Substitutions in a minibinder against adenine phosphoribosyltransferase

An arginine near the end of a target helix was the most distinctive residue of the site, met by acidic, aromatic and backbone groups of the starting binder. The target was adenine phosphoribosyltransferase from a Gemmatimonadota bacterium, and the binder was an 80-residue minibinder. All structures and binding effects described here were computed, and none should be taken as an experimental measurement.

Target sequence: MKWDYYRPHIDRRVPGNKVDLTPLCNDAEVRRNLILDLARPFRNVDLDKVASPESLGFILGSAVAQRLNRGFIPFRKGGELPIHRQHRSRISFVDYTNRKKSLEVNKDLIKPGERILIVDDVIDTGTQVKAMIKLIERLQGKVVGVSVLVADRSRKTERLIKTHNVHAIHMALVCE

Starting binder sequence: NDDSLEFTLKKEPKNDYTLLDRDKETGIEIEVDILKSSLKKPEGAKFTFLFGDYEIVVTKDGKAYAVNKETGKVLEVEVQ

Predicted starting complex, target first:
């Protein structure tokens, strides 16, 4: 499906640049088509696992992992992963609102040489996706691509889009 | 970009380690636990381990370096 299929379901009643993407998960046909469209660019790509950040990333990425018949690696919000410290890895970064955020993962879920697809809902500045990529690569995993519903194409994201095989159902050009 | 990276190696109980990787340009920081079972003990070093494109080398005098395997660049690692 094309962006015009999904766009009418998005709730834009909140002022500013924020939108509610949760209606895309509510209708069974829309949700099925969304998961198929997120998976399609990577159907013939050799990959081992799908990784996603909390929260909407889990909804999309777990379903894409199932569609591709692959395992799933959840990146939890910092402080939420109930495992021994020796199994935990953390990323920290500052988001577009200048707030420090962190994600945690069980590092044993990332094996050296494993090929990992990242799935999320939106790339805005790309900082969260860049941090996930950095951690996966530090653990000797390989990021084979990124699949999202919407990606903002800007000076902040241009290198990410070119270097990490980013596919978006909608590529939004952000004039600066 | 090697020039923006700062590595810190922290000693933990039971001879485990934590490696902290901070990028000064992006502000992205990652923290990874390094288990003693994953350490290599080559002649000439106290131990080494892999961290992405880097080999982290801890010398017998307790200093640490990150060697980029692709470029050969050497970064100092702060030891805590």
């Amino acid at each position: 499906m094309k962006w015009d299929y999904y766009r009418p379901h998005i709730d834009r009643r909140v002022p500013g640049n924020k939108v509610d993407l949760t209606p895309l998960c509510n209708d069974a046909e829309v949700r099925r088509n969304l998961i198929l469209d997120l998976a399609r660019p990577f159907r013939n790509v050799d990959l081992d696992k799908v990784a996603s950040p909390e929260s909407l990333g889990f909804i999309l990425g777990s379903a894409v992992a199932q569609r591709l018949n692959r395992g799933f690696i959840p990146f939890r919000k910092g402080g939420e992963l109930p495992i021994h410290r020796q199994h935990r890895s953390r990323i920290s970064f500052v988001d577009y609102t200048n707030r420090k955020k962190s994600l945690e993962v069980n590092k044993d879920l990332i094996k050296p040489g494993e090929r990992i697809l990242i799935v999320d809902d939106v790339i805005d500045t790309g900082t969260q996706v860049k941090a996930m990529i950095k951690l996966i690569e530090r653990l000797q995993g390989k990021v084979v691509g990124v699949s999202v519903l919407v990606a903002d194409r800007s000076r902040k994201t241009e290198r990410l889009i070119k270097t990490h095989n980013v596919h978006a159902i909608h590529m939004a050009l952000v004039c600066e | 970009n090697d020039d923006s990276l700062e590595f810190t190696l922290k000693k933990e109980p039971k001879n485990d380690y934590t490696l902290l990787d901070r990028d000064k340009e992006t502000g992205i920081e990652i923290e990874v636990d390094i288990l003693k079972s994953s350490l290599k003990k080559p002649e000439g070093a106290k131990f080494t381990f892999l961290f992405g494109d880097y080999e982290i080398v801890v010398t017998k005098d307790g200093k640490a370096y990150a060697v980029n395997k692709e470029t050969g660049k050497v970064l100092e690692v702060e030891v805590q």

The arginine, R138, shared its helix with target K134, L135 and L139. The binder's third strand ran beside this helix and paired with the target strand bearing R90 and S92, reaching target R85 and Q86 at its far end. Each round made one substitution in the incumbent, the best design up to that point, and was judged against it.

Round 1 made G27W in the binder's third strand, where the glycine had only grazed target S92 and F93. Predicted affinity fell sharply, and the variant could not be placed reliably on the target. The position may have lacked room for an indole ring or needed glycine's backbone freedom.

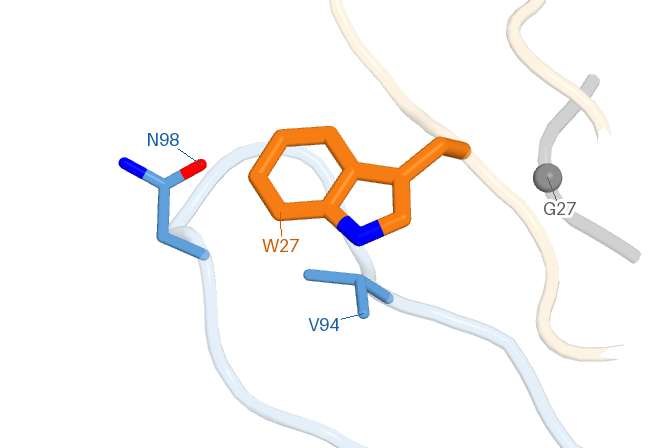
G27W near target V94 and N98, with the old residue in gray, the new side chain in orange and target residues in blue. The close-ups each come from a single predicted structure, whose polar contacts are dashed; a bond that most other predictions lack is treated as absent in the text.

In round 2, D21E lengthened a second-strand aspartate that formed salt bridges with target K134 and R138. The variant ranked about level with the incumbent and was not kept. Glutamate preserved both bridges while some contacts shifted elsewhere, suggesting that these long, flexible partners could accommodate either acid.

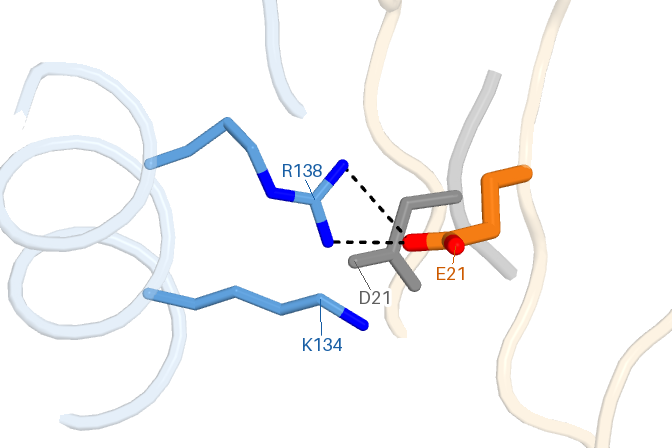
D21E beside target K134 and R138.

Round 3 tested D21L, exchanging the same bridging aspartate for a nonpolar residue of similar size. This was predicted to weaken binding greatly, and no dependable bound arrangement emerged. Leucine could not pair with the charges of target K134 and R138, which probably accounted for the loss.

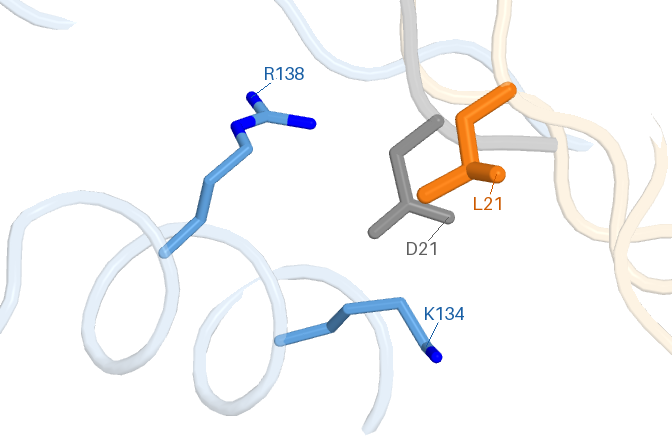
D21L with target K134 and R138.

Round 4 reversed a charge on the second strand with R22E, at an arginine that had little contact with target K134. The variant ranked far lower, and its position on the target was uncertain. So faint an original contact did not explain the result, although the arginine may have supported the binder's own fold.

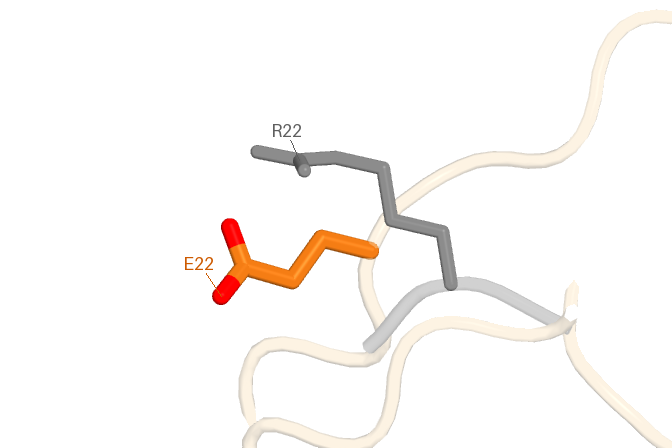
R22E laid onto the earlier design's pose, with no target residue close enough to be drawn.

In round 5, I28Y replaced a third-strand isoleucine that rested against target T127, K130 and A131. Predicted affinity was essentially unchanged, and isoleucine stayed. The tyrosine contacted target I91, F93, K130, A131 and K134 and hydrogen-bonded to the T127 backbone, while the salt bridge to K134 passed from binder D21 to D23. The site evidently had room for a ring, but the wider contact brought no clear benefit.

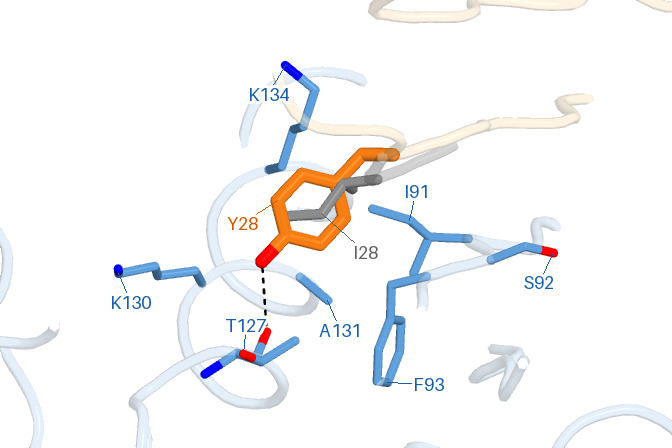
I28Y among target I91, F93, T127, K130, A131 and K134.

Round 6 introduced I30Q on the same strand, where isoleucine nestled against target I91, K134 and L135. Predicted affinity dropped steeply, and the complex could not be modelled with confidence. A polar amide was probably a poor match for this largely hydrocarbon patch, where it would shed water without finding good hydrogen-bond partners.

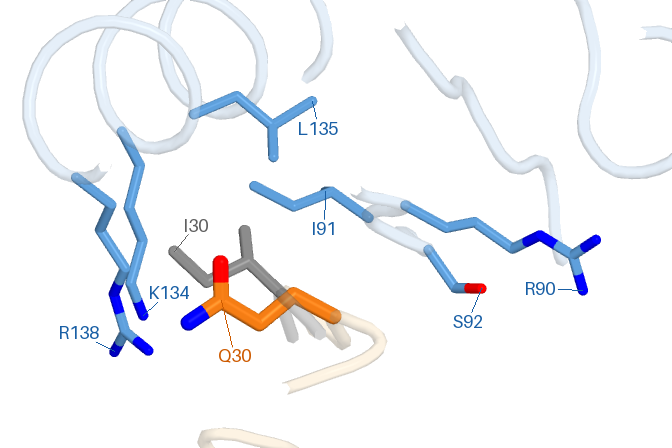
I30Q surrounded by target R90, I91, S92, K134, L135 and R138.

Round 7 made L35S in the loop after the third strand, where leucine lay against target Q86. The variant ranked far higher and became the incumbent. Serine only brushed target K107, and binder L50 lost its contact with target Q140, so new contacts did not explain the gain. A small polar residue may have suited the loop or its polar surroundings better.

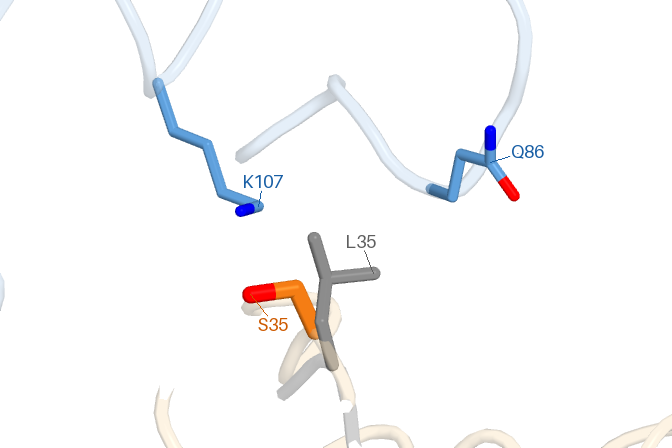
L35S near target Q86 and K107.

In round 8, E31D shortened a third-strand glutamate whose backbone was hydrogen-bonded to that of target R90. The substitution was predicted to weaken binding substantially. Aspartate kept the backbone bond and even added a salt bridge to R90, leaving the contacts at odds with the outcome. Its lower preference for β-strands may have unsettled the pairing with the target.

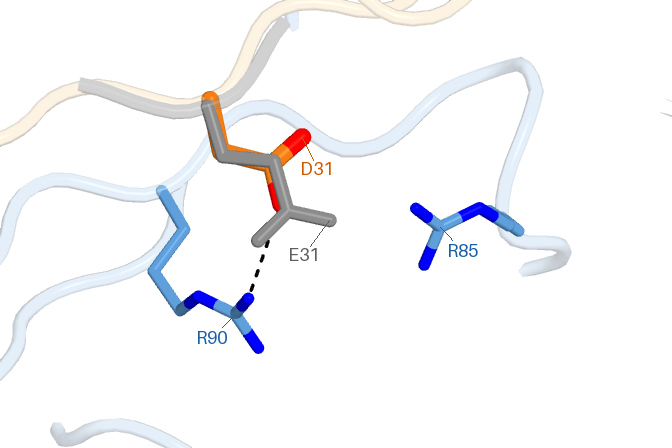
E31D with target R85 and R90.

Round 9 placed G52Q in a binder loop, where the glycine backbone hydrogen-bonded to the backbone of target R138 and to Q140. The variant ranked far below the incumbent and had no well-defined placement. Glycine can adopt backbone angles that strain other residues, and the loop probably relied on this, or on its small size, to approach the end of the helix.

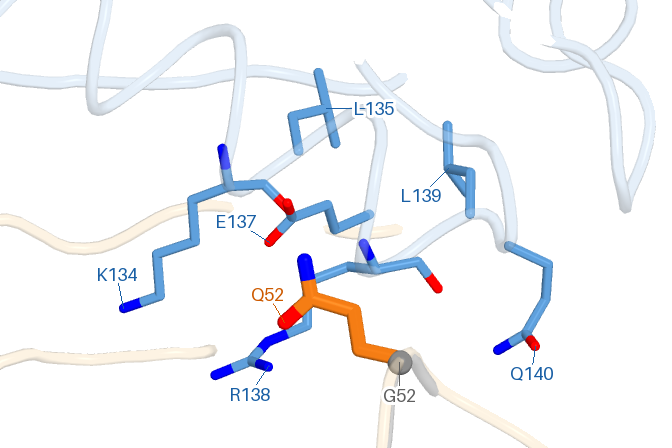
G52Q laid onto the earlier design's pose, near target E137, R138, L139 and Q140.

Round 10 tested F7E on the first strand, at a phenylalanine in only glancing contact with target R138. Predicted affinity fell markedly, and no reliable binding geometry was found. Because the ring contributed little directly, it may have served to pack the binder itself, a role a charged residue would fill poorly.

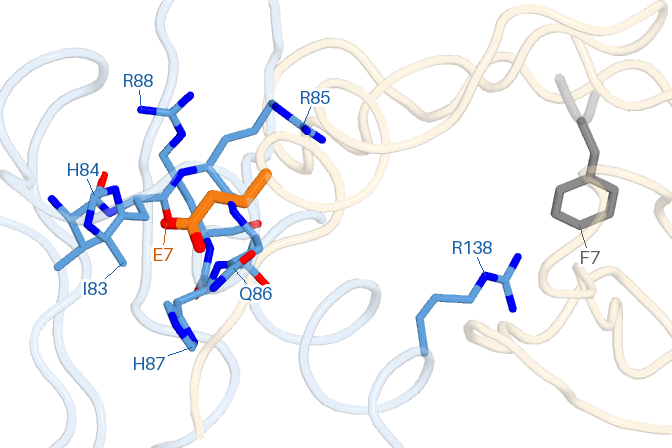
F7E laid onto the earlier design's pose, with target I83 through R88 and R138.

In round 11, F51E put an acid in place of the fourth-strand phenylalanine that lay against target R138. The variant ranked much lower. Glutamate still touched R138 but formed no salt bridge, and although some packing was gained elsewhere, binder G52 and Y54 lost their contacts with R138 and binder D33 no longer rested on target Q86. The ring appeared to help seat this region around the arginine.

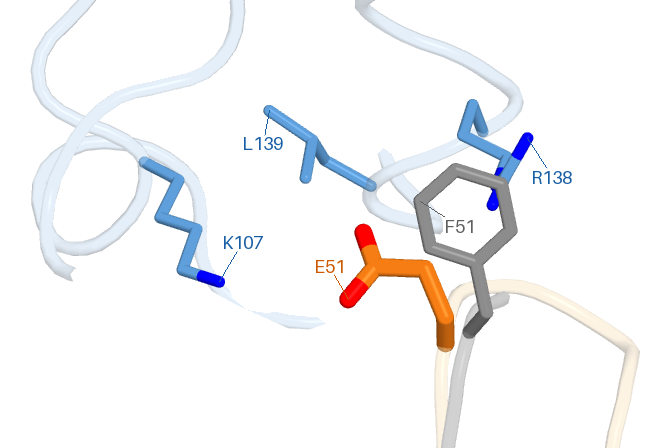
F51E with the old binder laid onto the new pose, showing target K107, R138 and L139.

Round 12 replaced the same ring beside target R138 with a small polar group, through F51S. A large fall in predicted affinity followed. Serine scarcely reached the arginine, and the hydrogen bond from binder G52 to target Q140 disappeared. Taken with F51E, this suggested that the position needed a broad nonpolar face for the arginine to lie against.

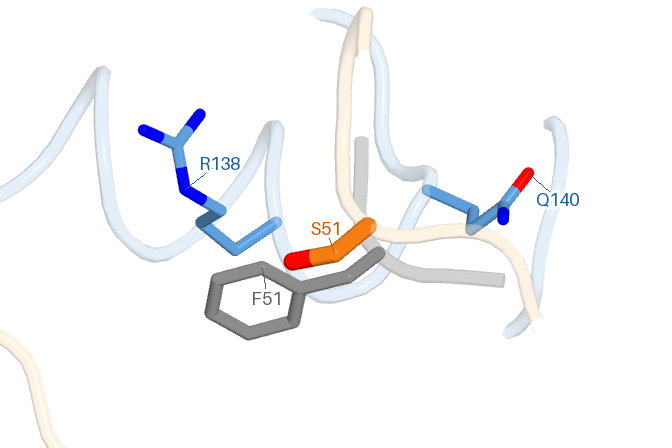
F51S near target R138 and Q140.

Round 13 made Y54W on the fifth strand, enlarging another ring that contacted target R138. The ranking hardly moved, and tyrosine was retained. Tryptophan touched the arginine only lightly, while target Q140 regained its contact with binder L50 and lost its hydrogen bond to binder G52. These shifts may have offset one another, or close contact from position 54 may have mattered little.

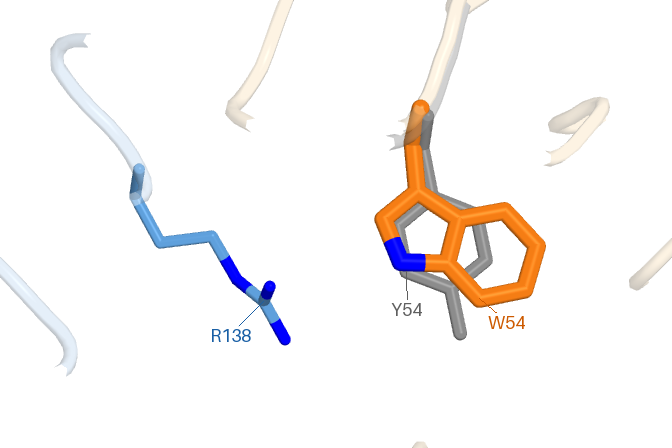
Y54W next to target R138.

In round 14, E31W put a bulky aromatic residue at the binder position whose backbone paired with target R90. This was predicted to weaken binding severely. The binder adopted a different pose, with tryptophan against target R85 and its backbone bond to R90 gone. Since aspartate had also fared poorly, a long, flexible polar side chain seemed the best fit of those tried in this paired strand.

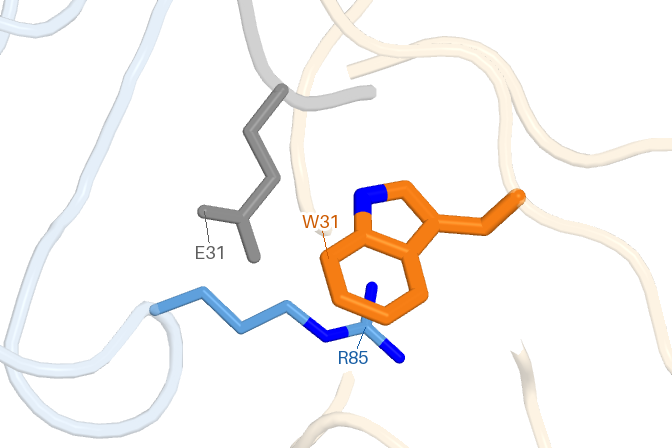
E31W and target R85, with the old binder laid onto the new pose.

Round 15 introduced L5Q on the first strand, where leucine made marginal contact with target K134 and R138. Predicted affinity rose, and the substitution joined L35S in the incumbent. Glutamine hydrogen-bonded to both basic residues. Its amide oxygen offered them an acceptor that leucine lacked, the likely source of the gain.

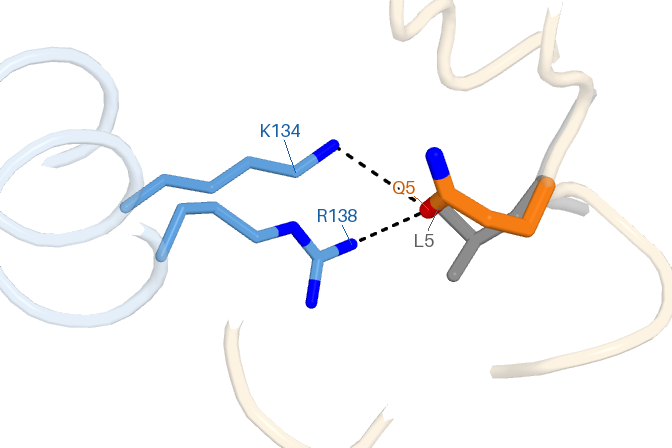
L5Q beside target K134 and R138.

Round 16 tested D33Y on the third strand. The aspartate lay against target R85 and Q86, formed a salt bridge with R85, hydrogen-bonded to the Q86 backbone and used its own backbone to bond with target K107. The substitution was predicted to strengthen binding and was carried forward. Tyrosine kept only the packing against R85 and Q86, suggesting that a broad ring on those side chains was worth more than the polar bonds, for which water would compete.

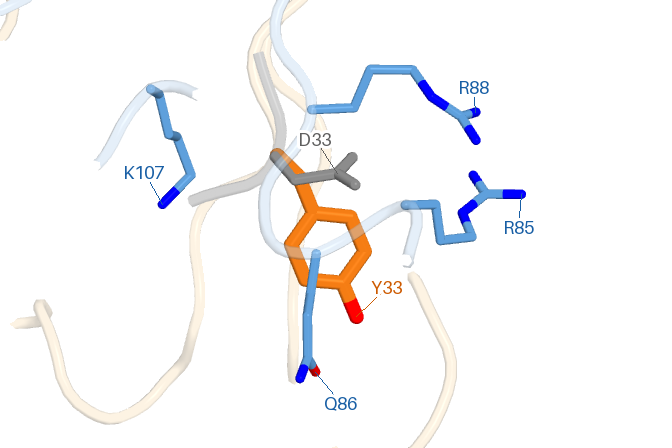
D33Y with target R85, Q86, R88 and K107.

In round 17, Y33E exchanged that tyrosine, resting on target R85 and Q86, for a longer acid than the original. The variant ranked lower. Glutamate touched both residues and formed a salt bridge with R85, and binder S35 gained a hydrogen bond to target K107. However, binder E12 lost its bridge to R85, and binder V32 lost contact with target L139. With both acids ranking below tyrosine, aromatic surface appeared more useful here than charge.

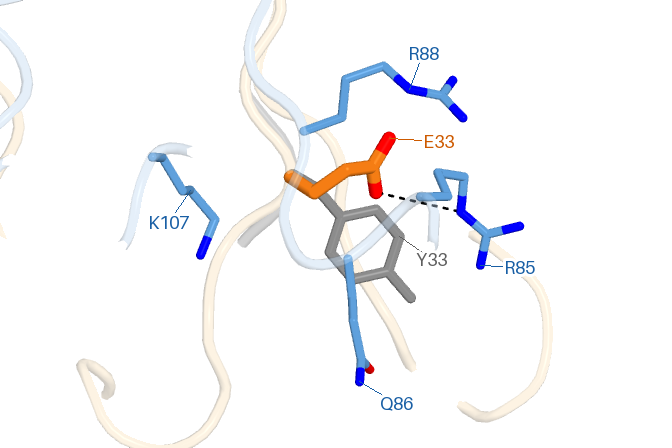
Y33E near target R85, Q86, R88 and K107.

Round 18 made D21W at the binder aspartate that bridged target K134 and R138. Predicted affinity fell. Tryptophan lay against both residues and some contacts formed elsewhere, but the aspartate's salt bridges were gone, as were the hydrogen bonds of binder Q5 and the bridge from binder D23 to K134. As with leucine, nonpolar bulk apparently could not replace charge pairing at this position.

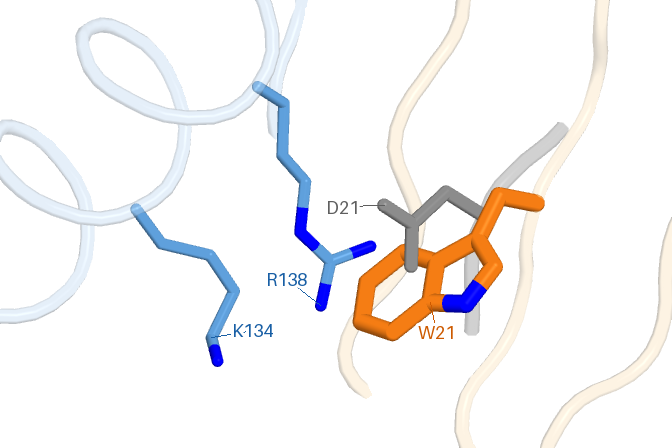
D21W alongside target K134 and R138.

The best design overall was the incumbent from round 16, which carried L5Q, D33Y and L35S. It ranked far higher than the start, and its interface was predicted with confidence.

Final binder sequence: NDDSQEFTLKKEPKNDYTLLDRDKETGIEIEVYISKSSLKKPEGAKFTFLFGDYEIVVTKDGKAYAVNKETGKVLEVEVQ

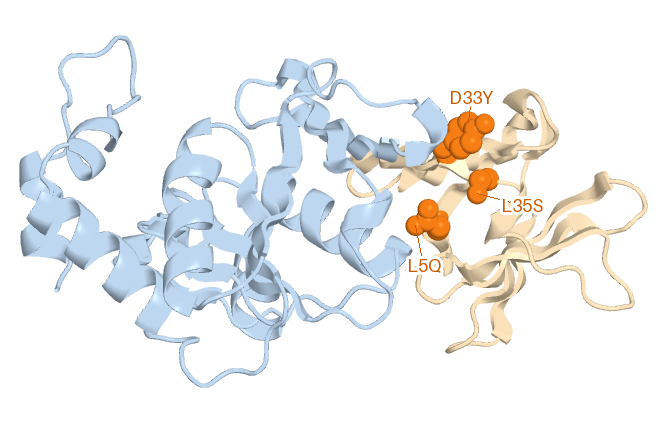
The final complex, with the target in pale blue, the binder in pale orange and the side chains that differ from the start as orange spheres.

Overall, the predictions favored a binder that met target K134 and R138 with complementary groups: an acid of either length at binder position 21, a hydrogen-bonding glutamine at 5, an aromatic ring at 51 and glycine at 52, with tyrosine or tryptophan accepted at 54. Along the third strand, where binder E29 and E31 paired with the backbone of target S92 and R90, they favored isoleucine or tyrosine at 28, hydrophobic isoleucine at 30 and glutamate at 31. Near target R85 and Q86, they preferred tyrosine to an acid at binder position 33 and serine to leucine at 35.

The predictions disfavored nonpolar replacements for binder D21, polar replacements for I30 or F51, aspartate or tryptophan at 31, and the larger residues tried at G27 and G52. They also argued against glutamate at binder positions 7 and 22, despite the basic character of the site. An acid was favored at particular positions, such as 21 opposite target K134 and R138, whereas each attempt to put one in place of a non-acidic residue lowered predicted affinity.